The starting design is an 88-residue minibinder set against a carboxypeptidase regulatory-like domain-containing protein from Gemmata. All structures and outcomes described here come from computation, and none has been measured in the laboratory.

Target sequence: MRIWLTMAAVCAALAAAGCGSKRPGEVPVYPVKGRVTFRGEPMPHAVVTFYPLGQPFAQALKCRANADPDGNYRLTTYELNDGAPEGEYGVILYVPPAPPEPHALEVPNPPDRLKGAYLDPAKSKLRYTVRPEPNTINIDLP

Starting design: MAEKYVEKIIEIVKEFPNFELVGVSVGKDGKTINLKILIKPNYSQKELEELHEKLKELVKEMPEDFEFRLFLISWGGNTIPIRLPKKQ

Predicted structure:
């Protein structure tokens, strides 16, 4: 934890301010960032969806991210990288294969590198808590 | 009038080789302008945040009644809807 002192300091510095929304029906959100790995390997381009537990998936407010080339992600709910409401979450993941070239624009529906293990909310067992503070949530898949 | 702001959006997105404006539409309410932006695989979060800030500055010039929504389309076909910065 000595090497993570800066993370703790950053989290403490941001804990006083949630990224609240001012629109009717919207709720306060708190930053969420992290990295997706599978057996220690970063998962570039992973499609990350957090959904609140305790309500039907179809009606749940989803919080989404696309992992960057290093597997890092930041959740968006209302505005770019604003995070998610506090609460308990399930997570579904889709991980496309590497693009055929760095500037690829064609986006077919390529097969999931995780072979569907986390695509179905009824099957995914990923569970995380979003606290009313800045959150670092690493998704380390076995 | 909307054409003027669309032209400015095009110029802003052109500054970023890893992003491409692939669609502009107006919502049923006549007040929501939807921007579809394709994100190339080698983008960085810093580039995305820079694009977002430039669009926020442009939005300040828009009439209060209008809203921009950003649809970020990534490799793999995923789309993330994002409210472009709230006007005052």
């Amino acid at each position: 934890m000595r090497i993570w002192l800066t993370m703790a300091a950053v989290c403490a510095a941001l804990a006083a301010a949630g990224c609240g929304s001012k629109r009717p029906g919207e709720v306060p959100v708190y930053p969420v960032k992290g990295r997706v790995t599978f057996r220690g390997e970063p998962m570039p381009h992973a499609v990350v969806t957090f959904y609140p537990l305790g309500q039907p998936f179809a009606q749940a407010l989803k919080c989404r991210a696309n992992a960057d080339p290093d597997g890092n992600y930041r959740l968006t709910t209302y505005e770019l990288n604003d995070g998610a409401p506090e609460g308990e979450y399930g997570v579904i993941l889709y991980v496309p294969p590497a693009p055929p070239e760095p500037h690829a624009l064609e986006v077919p529906n390529p097969p999931d590198r995780l072979k569907g293990a986390y695509l179905d909310p009824a099957k995914s067992k990923l569970r995380y808590t979003v606290r009313p503070e800045p959150n670092t949530i690493n998704i380390d898949l076995p | 009038m909307a054409e003027k702001y669309v032209e400015k959006i095009i110029e802003i997105v052109k500054e970023f080789p890893n992003f491409e404006l692939v669609g502009v539409s107006v919502g049923k309410d006549g007040k929501t302008i939807n921007l579809k932006i394709l994100i190339k695989p080698n983008y960085s979060q810093k580039e995305l945040e820079e694009l977002h800030e430039k669009l926020k500055e442009l939005v300040k010039e828009m009439p209060e009644d209008f809203e921009f929504r950003l649809f970020l389309i990534s490799w793999g076909g995923n789309t993330i809807p994002i409210r472009l910065p709230k006007k005052q």

The binder's fourth strand lies along the target. Binder Asn78 hydrogen-bonds to target Asn66, binder Ile80 rests on target Arg64, Ala65 and Thr76, and binder Arg83 pairs its backbone with that of target Tyr78. From the second helix, binder Leu48 and His52 cover target Leu80, while binder Trp75 reaches from a loop into the target's proline-rich stretch.

Each design is compared with the reference, the best so far, and its mutations carry forward only if it becomes the new reference. Mutated residues always belong to the binder.

How does the design respond to N42L, H52F and P81N? Loop residue Asn42 grazes target Pro69, helical His52 lies against target Leu80, and Pro81 in the fourth strand brushes target Arg64 and Thr76.

The predicted effect is negative. Leu42 and Phe52 keep the old contacts, while the new asparagine finds no steady partner. With so little changed at the interface, the cause is unclear.

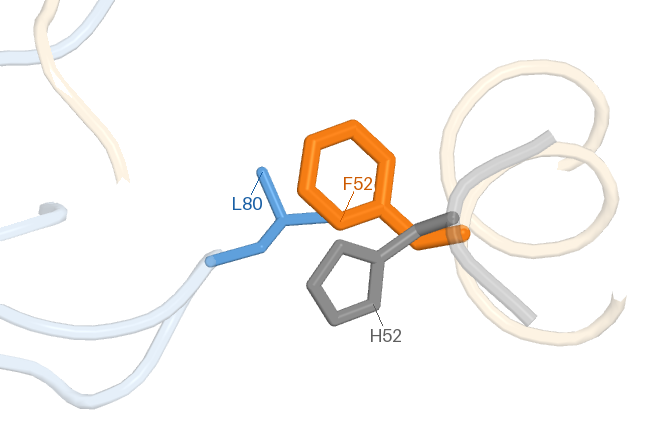
H52F is shown beside target Leu80, with the old side chain gray, the new one orange and target residues blue. Dashes in these pictures mark polar contacts in a single prediction; the text follows the consensus of the predictions, so the two can differ.

What follows from K40N, R83V and K86R? Loop residue Lys40 leans on target His103, and Lys86 has no lasting contact. Besides its backbone pairing, Arg83 forms salt bridges with target Glu26 and Glu79 and a hydrogen bond with target Ser21.

This is a large predicted loss, with no reliable placement of the binder. Shortening Lys40 or Arg83 could remove useful contacts, but their effects cannot be separated.

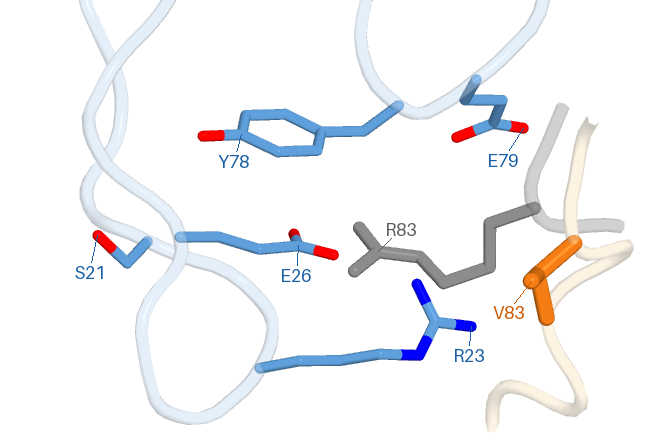
R83V is shown with target Ser21, Arg23, Glu26, Tyr78 and Glu79.

What happens when two loops change, through P41A and W75Y? Pro41 touches target Pro99, and Trp75 spreads over target Pro96, Ala98, Pro99, Pro100 and Pro110.

The predicted effect is positive, and this design becomes the reference. Tyr75 keeps target Pro96 and Pro99, adds His45, Ala104, Glu106 and Val107, and hydrogen-bonds to the backbone of target Pro97. Ala41 gains a backbone hydrogen bond with target Ala104. Tyrosine offers both a ring to lay against prolines and a hydroxyl for a backbone carbonyl, which may suit this site, though either mutation could be responsible.

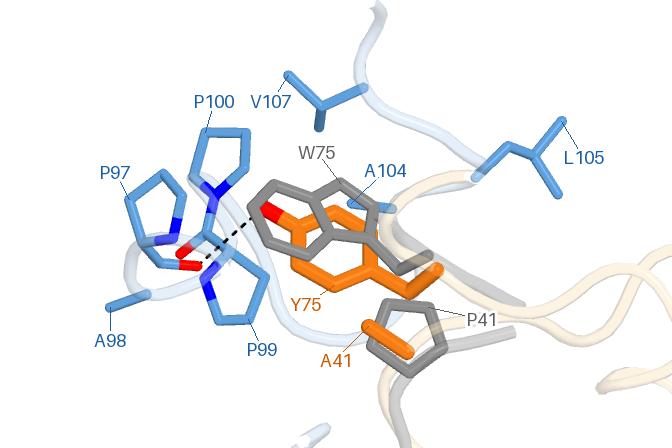
W75Y and P41A are shown with target Pro97, Pro99, Ala104 and Val107.

How do K40L, N42E and I80L fare together? Lys40 now touches target His103 and Leu105, Asn42 makes a backbone hydrogen bond with target Pro102, and Ile80 sits on target Arg64, Ala65, Asn66 and Thr76.

A large predicted loss results, and the binder's position becomes uncertain. Isoleucine branches close to the backbone and favors strands more than leucine does, so even this modest swap may matter, as may the loop mutations.

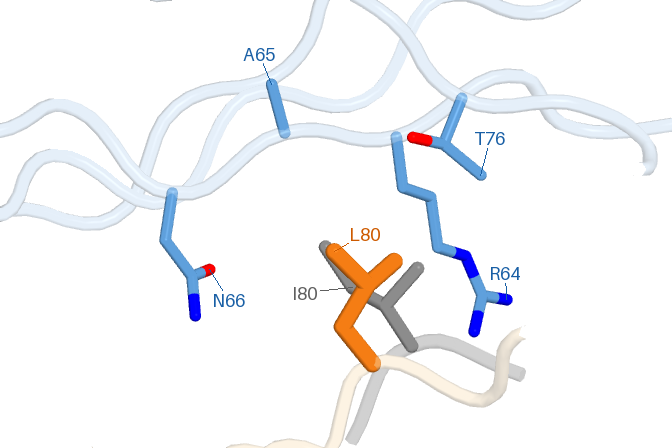
I80L is shown with target Arg64, Ala65, Asn66 and Thr76.

What does histidine do in Y75H and P85H? Tyr75 occupies the proline-rich site, and Pro85, just beyond the fourth strand, rests on target Glu79.

The design shows a predicted loss. His75 retains the bond to target Pro97 but touches less of that loop, and His85 hydrogen-bonds to target Arg23. The binder shifts, giving up its Leu38 contact with target Leu105 and its Glu67 salt bridge with target Arg23. Those losses may outweigh the new bond.

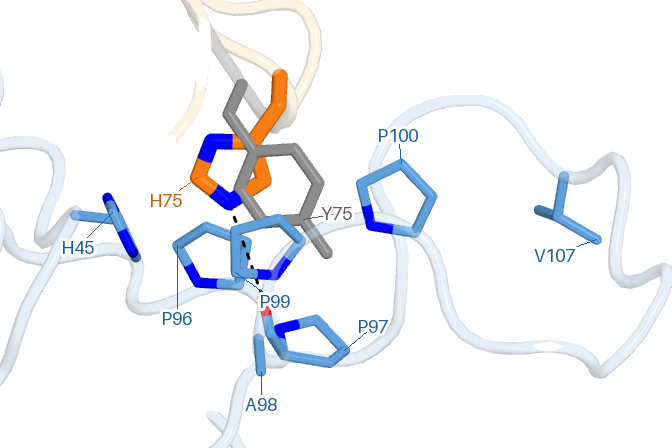
Y75H is shown with target His45, Pro96, Pro97 and Pro99.

What comes of introducing charges with Q45E and Y75R? Gln45, in the second helix, only skims the target around Arg74 and Asn81, while Tyr75 packs broadly among the target's prolines.

The predicted effect is neutral, so the reference stands. In a shifted pose, Glu45 hydrogen-bonds to target Asn81, and Arg75 keeps target Pro96, Pro99 and the bond to Pro97. Arginine's long, flat-ended side chain may replace part of what the ring provides, with new bonds perhaps offsetting the rest.

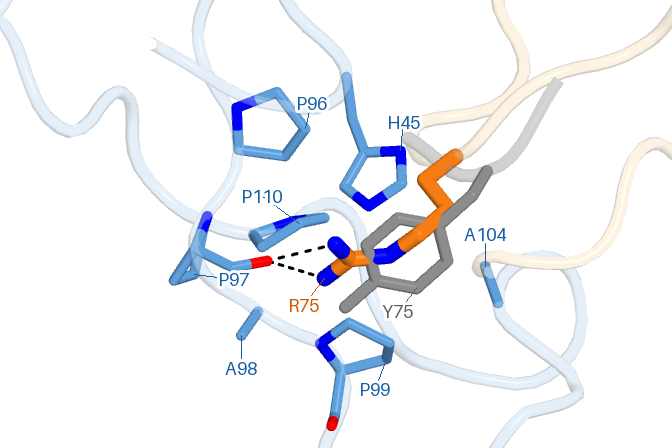
Y75R is shown with target His45, Pro96, Pro97 and Pro99.

How does the binder take the more hydrophobic set N18Y, K40L and P81L? Loop residue Asn18 grazes target His103, Lys40 lies on target His103 and Leu105, and Pro81 lightly meets target Arg64 and Thr76.

The predicted effect is strongly negative, leaving no dependable model of the complex. K40L recurs from an earlier loss and has the firmest contacts of the three to disturb, which makes it a suspect.

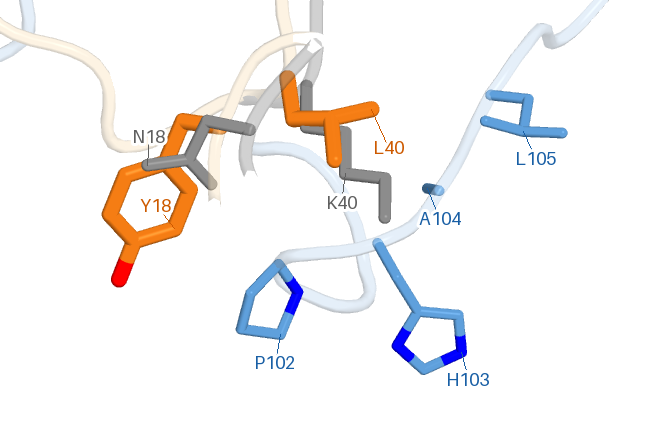
K40L and N18Y are shown with target Pro102, His103, Ala104 and Leu105.

What is the effect of I80F with P85A? Ile80 covers target Arg64, Ala65, Asn66 and Thr76, and Pro85 touches target Glu79.

The pair brings a predicted loss. Phe80 reaches only target Arg64 and Thr76, and Ala85 scarcely meets target Glu79. The binder moves, gaining a salt bridge from its Glu49 to target Arg74 but losing the hydrogen bond from its Asn78 to target Asn66. The ring may fit this patch less closely than isoleucine does.

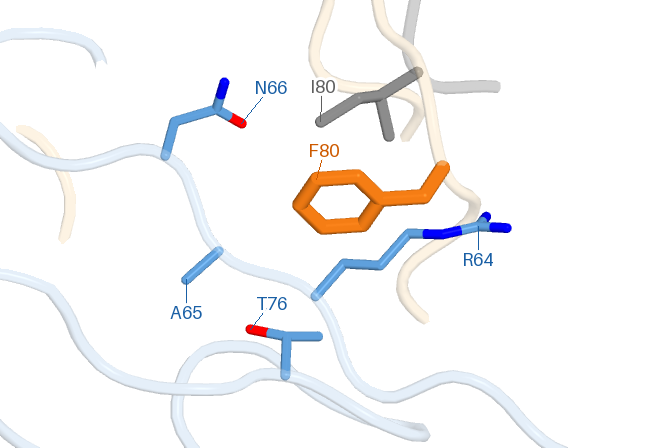
I80F is shown with target Arg64, Ala65, Asn66 and Thr76.

Where do K40L, S74Q and P85I lead? Lys40 contacts target His103 and Leu105, Ser74 in the third strand hydrogen-bonds to target Asn66, and Pro85 lies on target Glu79.

They lead to a large predicted loss, without a trustworthy pose. Glutamine may be too long for the serine's place, but K40L is present again and clouds that reading.

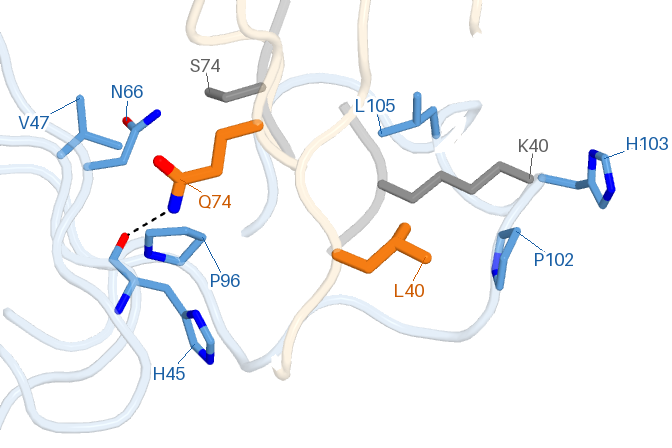
S74Q and K40L are shown with target Asn66, His103 and Leu105.

What about H52L together with Y75E? His52 covers target Leu80, and Tyr75 lies along the target's proline-rich loop, near its Glu106.

Here the predicted effect is strongly negative, and no convincing complex emerges. Unlike tyrosine, histidine or arginine, glutamate normally cannot donate a hydrogen bond to the backbone of target Pro97, and its charge may be unwelcome near target Glu106. H52L could also contribute.

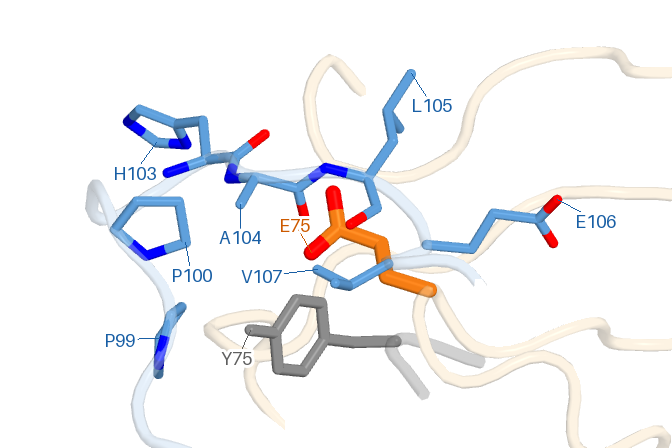
Y75E is overlaid on the reference pose, with target Pro99, Ala104, Glu106 and Val107.

How do E20I, E49K and I80M play out? Glu20 in the first strand brushes target Leu105, helical Glu49 is at the fringe of target Arg74 and Asn81, and Ile80 sits on the patch around target Ala65.

The outcome is a large predicted loss, with the binding mode unresolved. Flexible methionine may fill the patch poorly, and Lys49 would put a positive charge near target Arg74.

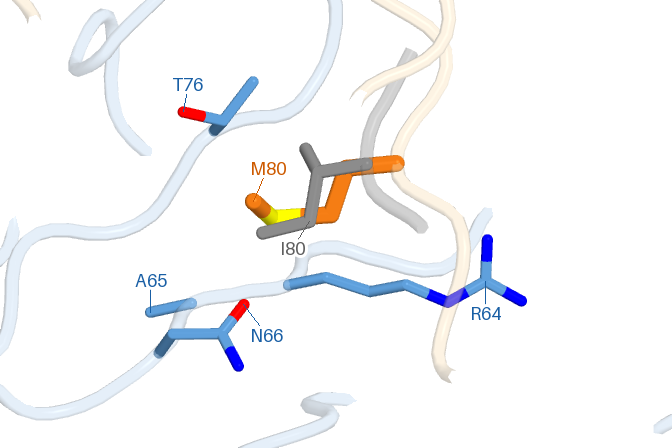
I80M is shown with target Arg64, Ala65, Asn66 and Thr76.

What if I80M is joined instead by L48W and R83K? Ile80 holds the same patch, Leu48 touches target Leu80, and Arg83 bridges to target Glu26 and Glu79.

Again the predicted loss is large, and the binder cannot be placed with confidence. Lysine preserves the charge, so the shared I80M or crowding by tryptophan may be the likelier cause.

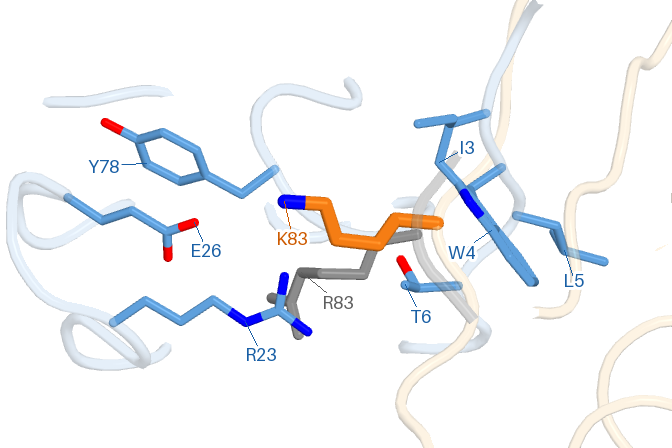
R83K is shown with target Arg23, Glu26 and Tyr78.

What do R69N and I73D do in the third strand? Arg69 sits near the like charge of target Arg23, and Ile73 has no steady partner.

The prediction is essentially unchanged, and neither mutation is kept. Neither new residue engages the target. The like-charge pairing disappears, but so do binder Glu67's salt bridge to target Arg23 and binder Ile82's contact with target Thr76, so the effects may cancel.

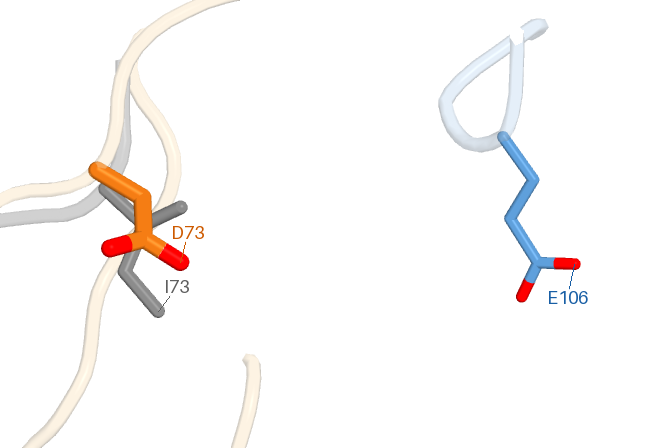
I73D is shown with target Glu106.

How does the interface take E20D and N78F? Glu20 skims target Leu105, while Asn78 rests on target Val47 and hydrogen-bonds to target Asn66.

The predicted effect is negative. Asp20 makes no lasting contact. Phe78 packs against target Val47 and Arg64 but cannot make the hydrogen bond, and binder Ser74 also loses its bond to target Asn66. Leaving that amide without these partners may cost more than the ring supplies.

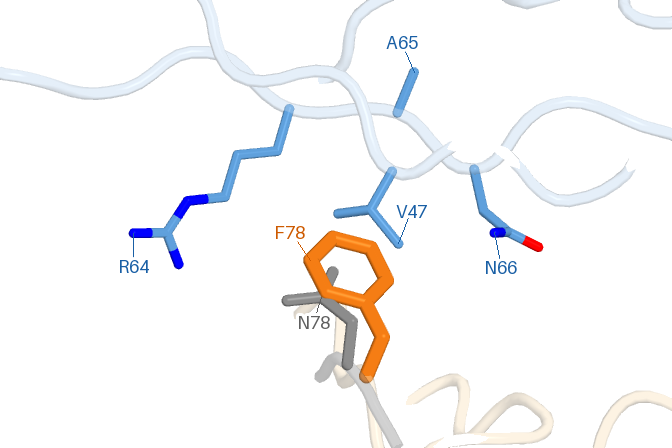
N78F is shown with target Val47, Arg64, Ala65 and Asn66.

What results from A41P, G76A and I82V? Ala41 touches target Pro99 and bonds to target Ala104, loop residue Gly76 hovers near target Tyr94 and Pro96, and Ile82 in the fourth strand contacts target Thr76, Glu79 and Leu80.

This is a predicted gain, and the design becomes the reference. In a shifted pose, Ala76 packs on target Pro96, Val82 keeps target Glu79 and Leu80, and binder Glu49 forms a salt bridge with target Arg74. The restored Pro41 gives up target Ala104, and binder Ser74 loses its bond to target Asn66, so neither bond seems essential. Alanine's methyl may fill a gap and steady the loop, though the credit cannot be assigned.

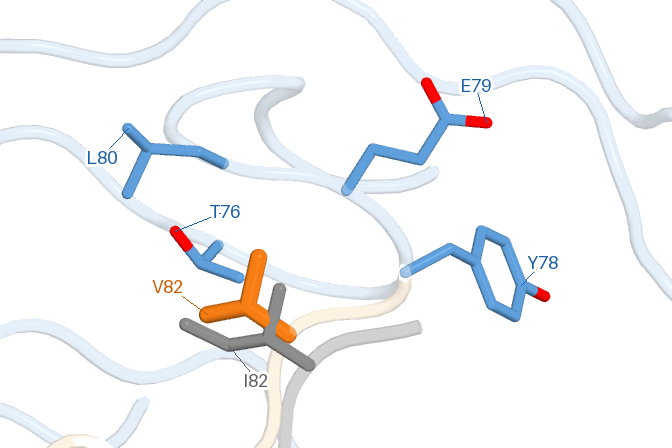
I82V is shown with target Thr76, Tyr78, Glu79 and Leu80.

What happens with Y43W and R83T? Loop residue Tyr43 hydrogen-bonds to the backbone of target Asn66. Arg83 pairs with target Tyr78 and bridges to target Glu26 and Glu79, but lies near the positive target Arg23.

The predicted effect is positive, making this the new reference. Trp43 spreads over target Asn66, Ala67 and Asp68. Thr83 keeps the backbone pairing and adds a hydrogen bond to the backbone of target Tyr78. Binder Gln45 engages target Arg74 and Asn81, and binder Ala76 reaches target Tyr94, while the salt bridges from positions 49 and 83 vanish. Broader packing and threonine's hydroxyl, which the earlier valine and lysine lacked, may more than compensate.

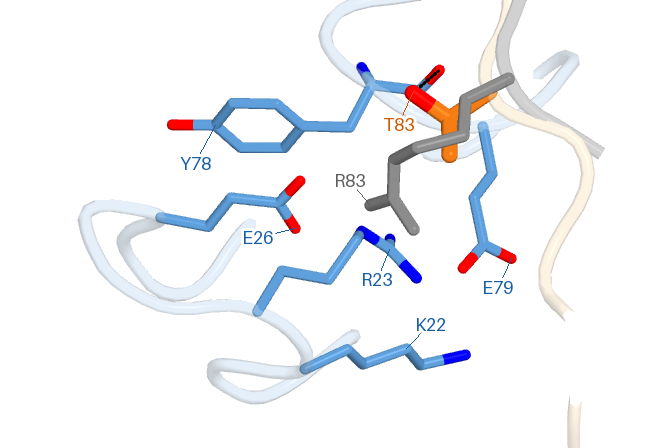
R83T is shown with target Arg23, Glu26, Tyr78 and Glu79.

How do W43F and H52D compare? Trp43 covers target Asn66, Ala67 and Asp68, and His52 touches target Leu80.

The predicted effect is about even, and the reference stays. Phe43 loses target Asn66, while Asp52 still meets target Leu80. Salt bridges from binder Glu49 to target Arg74 and from binder Lys56 to target Glu79 may make up for the smaller ring.

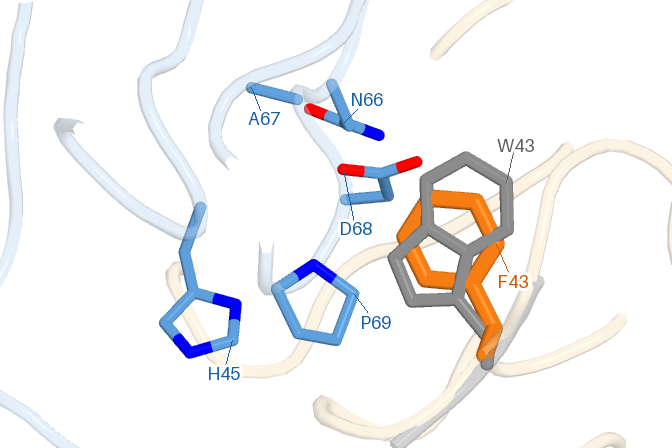
W43F is shown with target Asn66, Ala67 and Asp68.

What do the polar mutations L48T and I80E bring? Leu48 lies on target Leu80, and Ile80 on target Arg64, Ala65 and Thr76.

They bring a large predicted loss, with no well-defined pose. Although target Arg64 is close, glutamate would probably bury a charge where nonpolar packing is preferred, and threonine offers target Leu80 less surface.

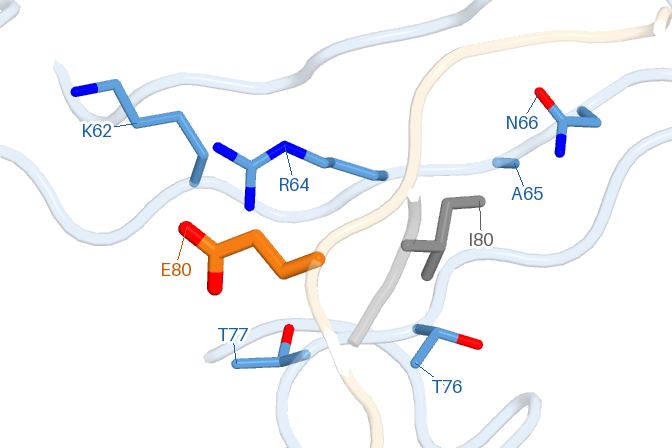
I80E is overlaid on the reference pose, with target Arg64, Ala65, Asn66 and Thr76.

The best design overall carries Y43W, W75Y, G76A, I82V and R83T, with Pro41 back as it began. It shows a large predicted gain over the start, and its interface is modelled with confidence.

Final design: MAEKYVEKIIEIVKEFPNFELVGVSVGKDGKTINLKILIKPNWSQKELEELHEKLKELVKEMPEDFEFRLFLISYAGNTIPVTLPKKQ

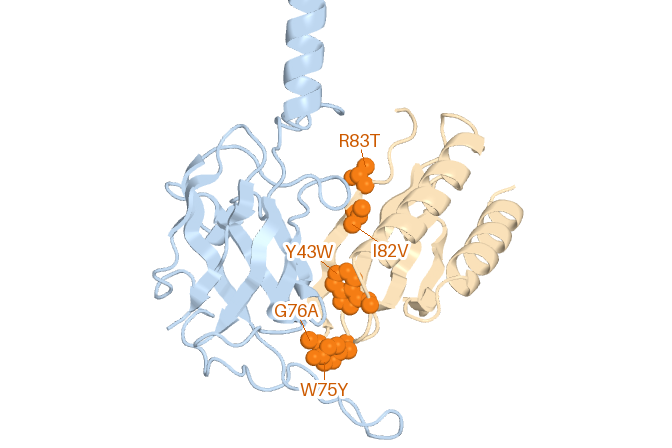
The final complex is shown with the target pale blue, the binder pale orange and side chains that differ from the start as orange spheres.

Because mutations always came in groups, the preferences at single positions are inferences. The predictions favor a fourth strand with Asn78 bonding to target Asn66, Ile80 on the patch around target Ala65, a compact valine at 82, and Thr83 bonding to the backbone of target Tyr78. Against the target's prolines they favor Tyr75, which combines packing with a hydrogen-bond donor, beside a small alanine at 76. They also favor an aromatic ring at 43 over target Ala67 and Asp68, and Leu48 on target Leu80, with histidine or aspartate at 52.

The predictions argue against replacing binder Ile80 or Lys40, since every such design shows a loss, usually a large one. Glutamate at 75, phenylalanine at 78, hydrophobic replacements at 52, and changes to binder Leu48, Pro81 or Pro85 also appear only in losses. Overall, close packing and well-placed hydrogen bonds seem to count for more in these predictions than salt bridges do.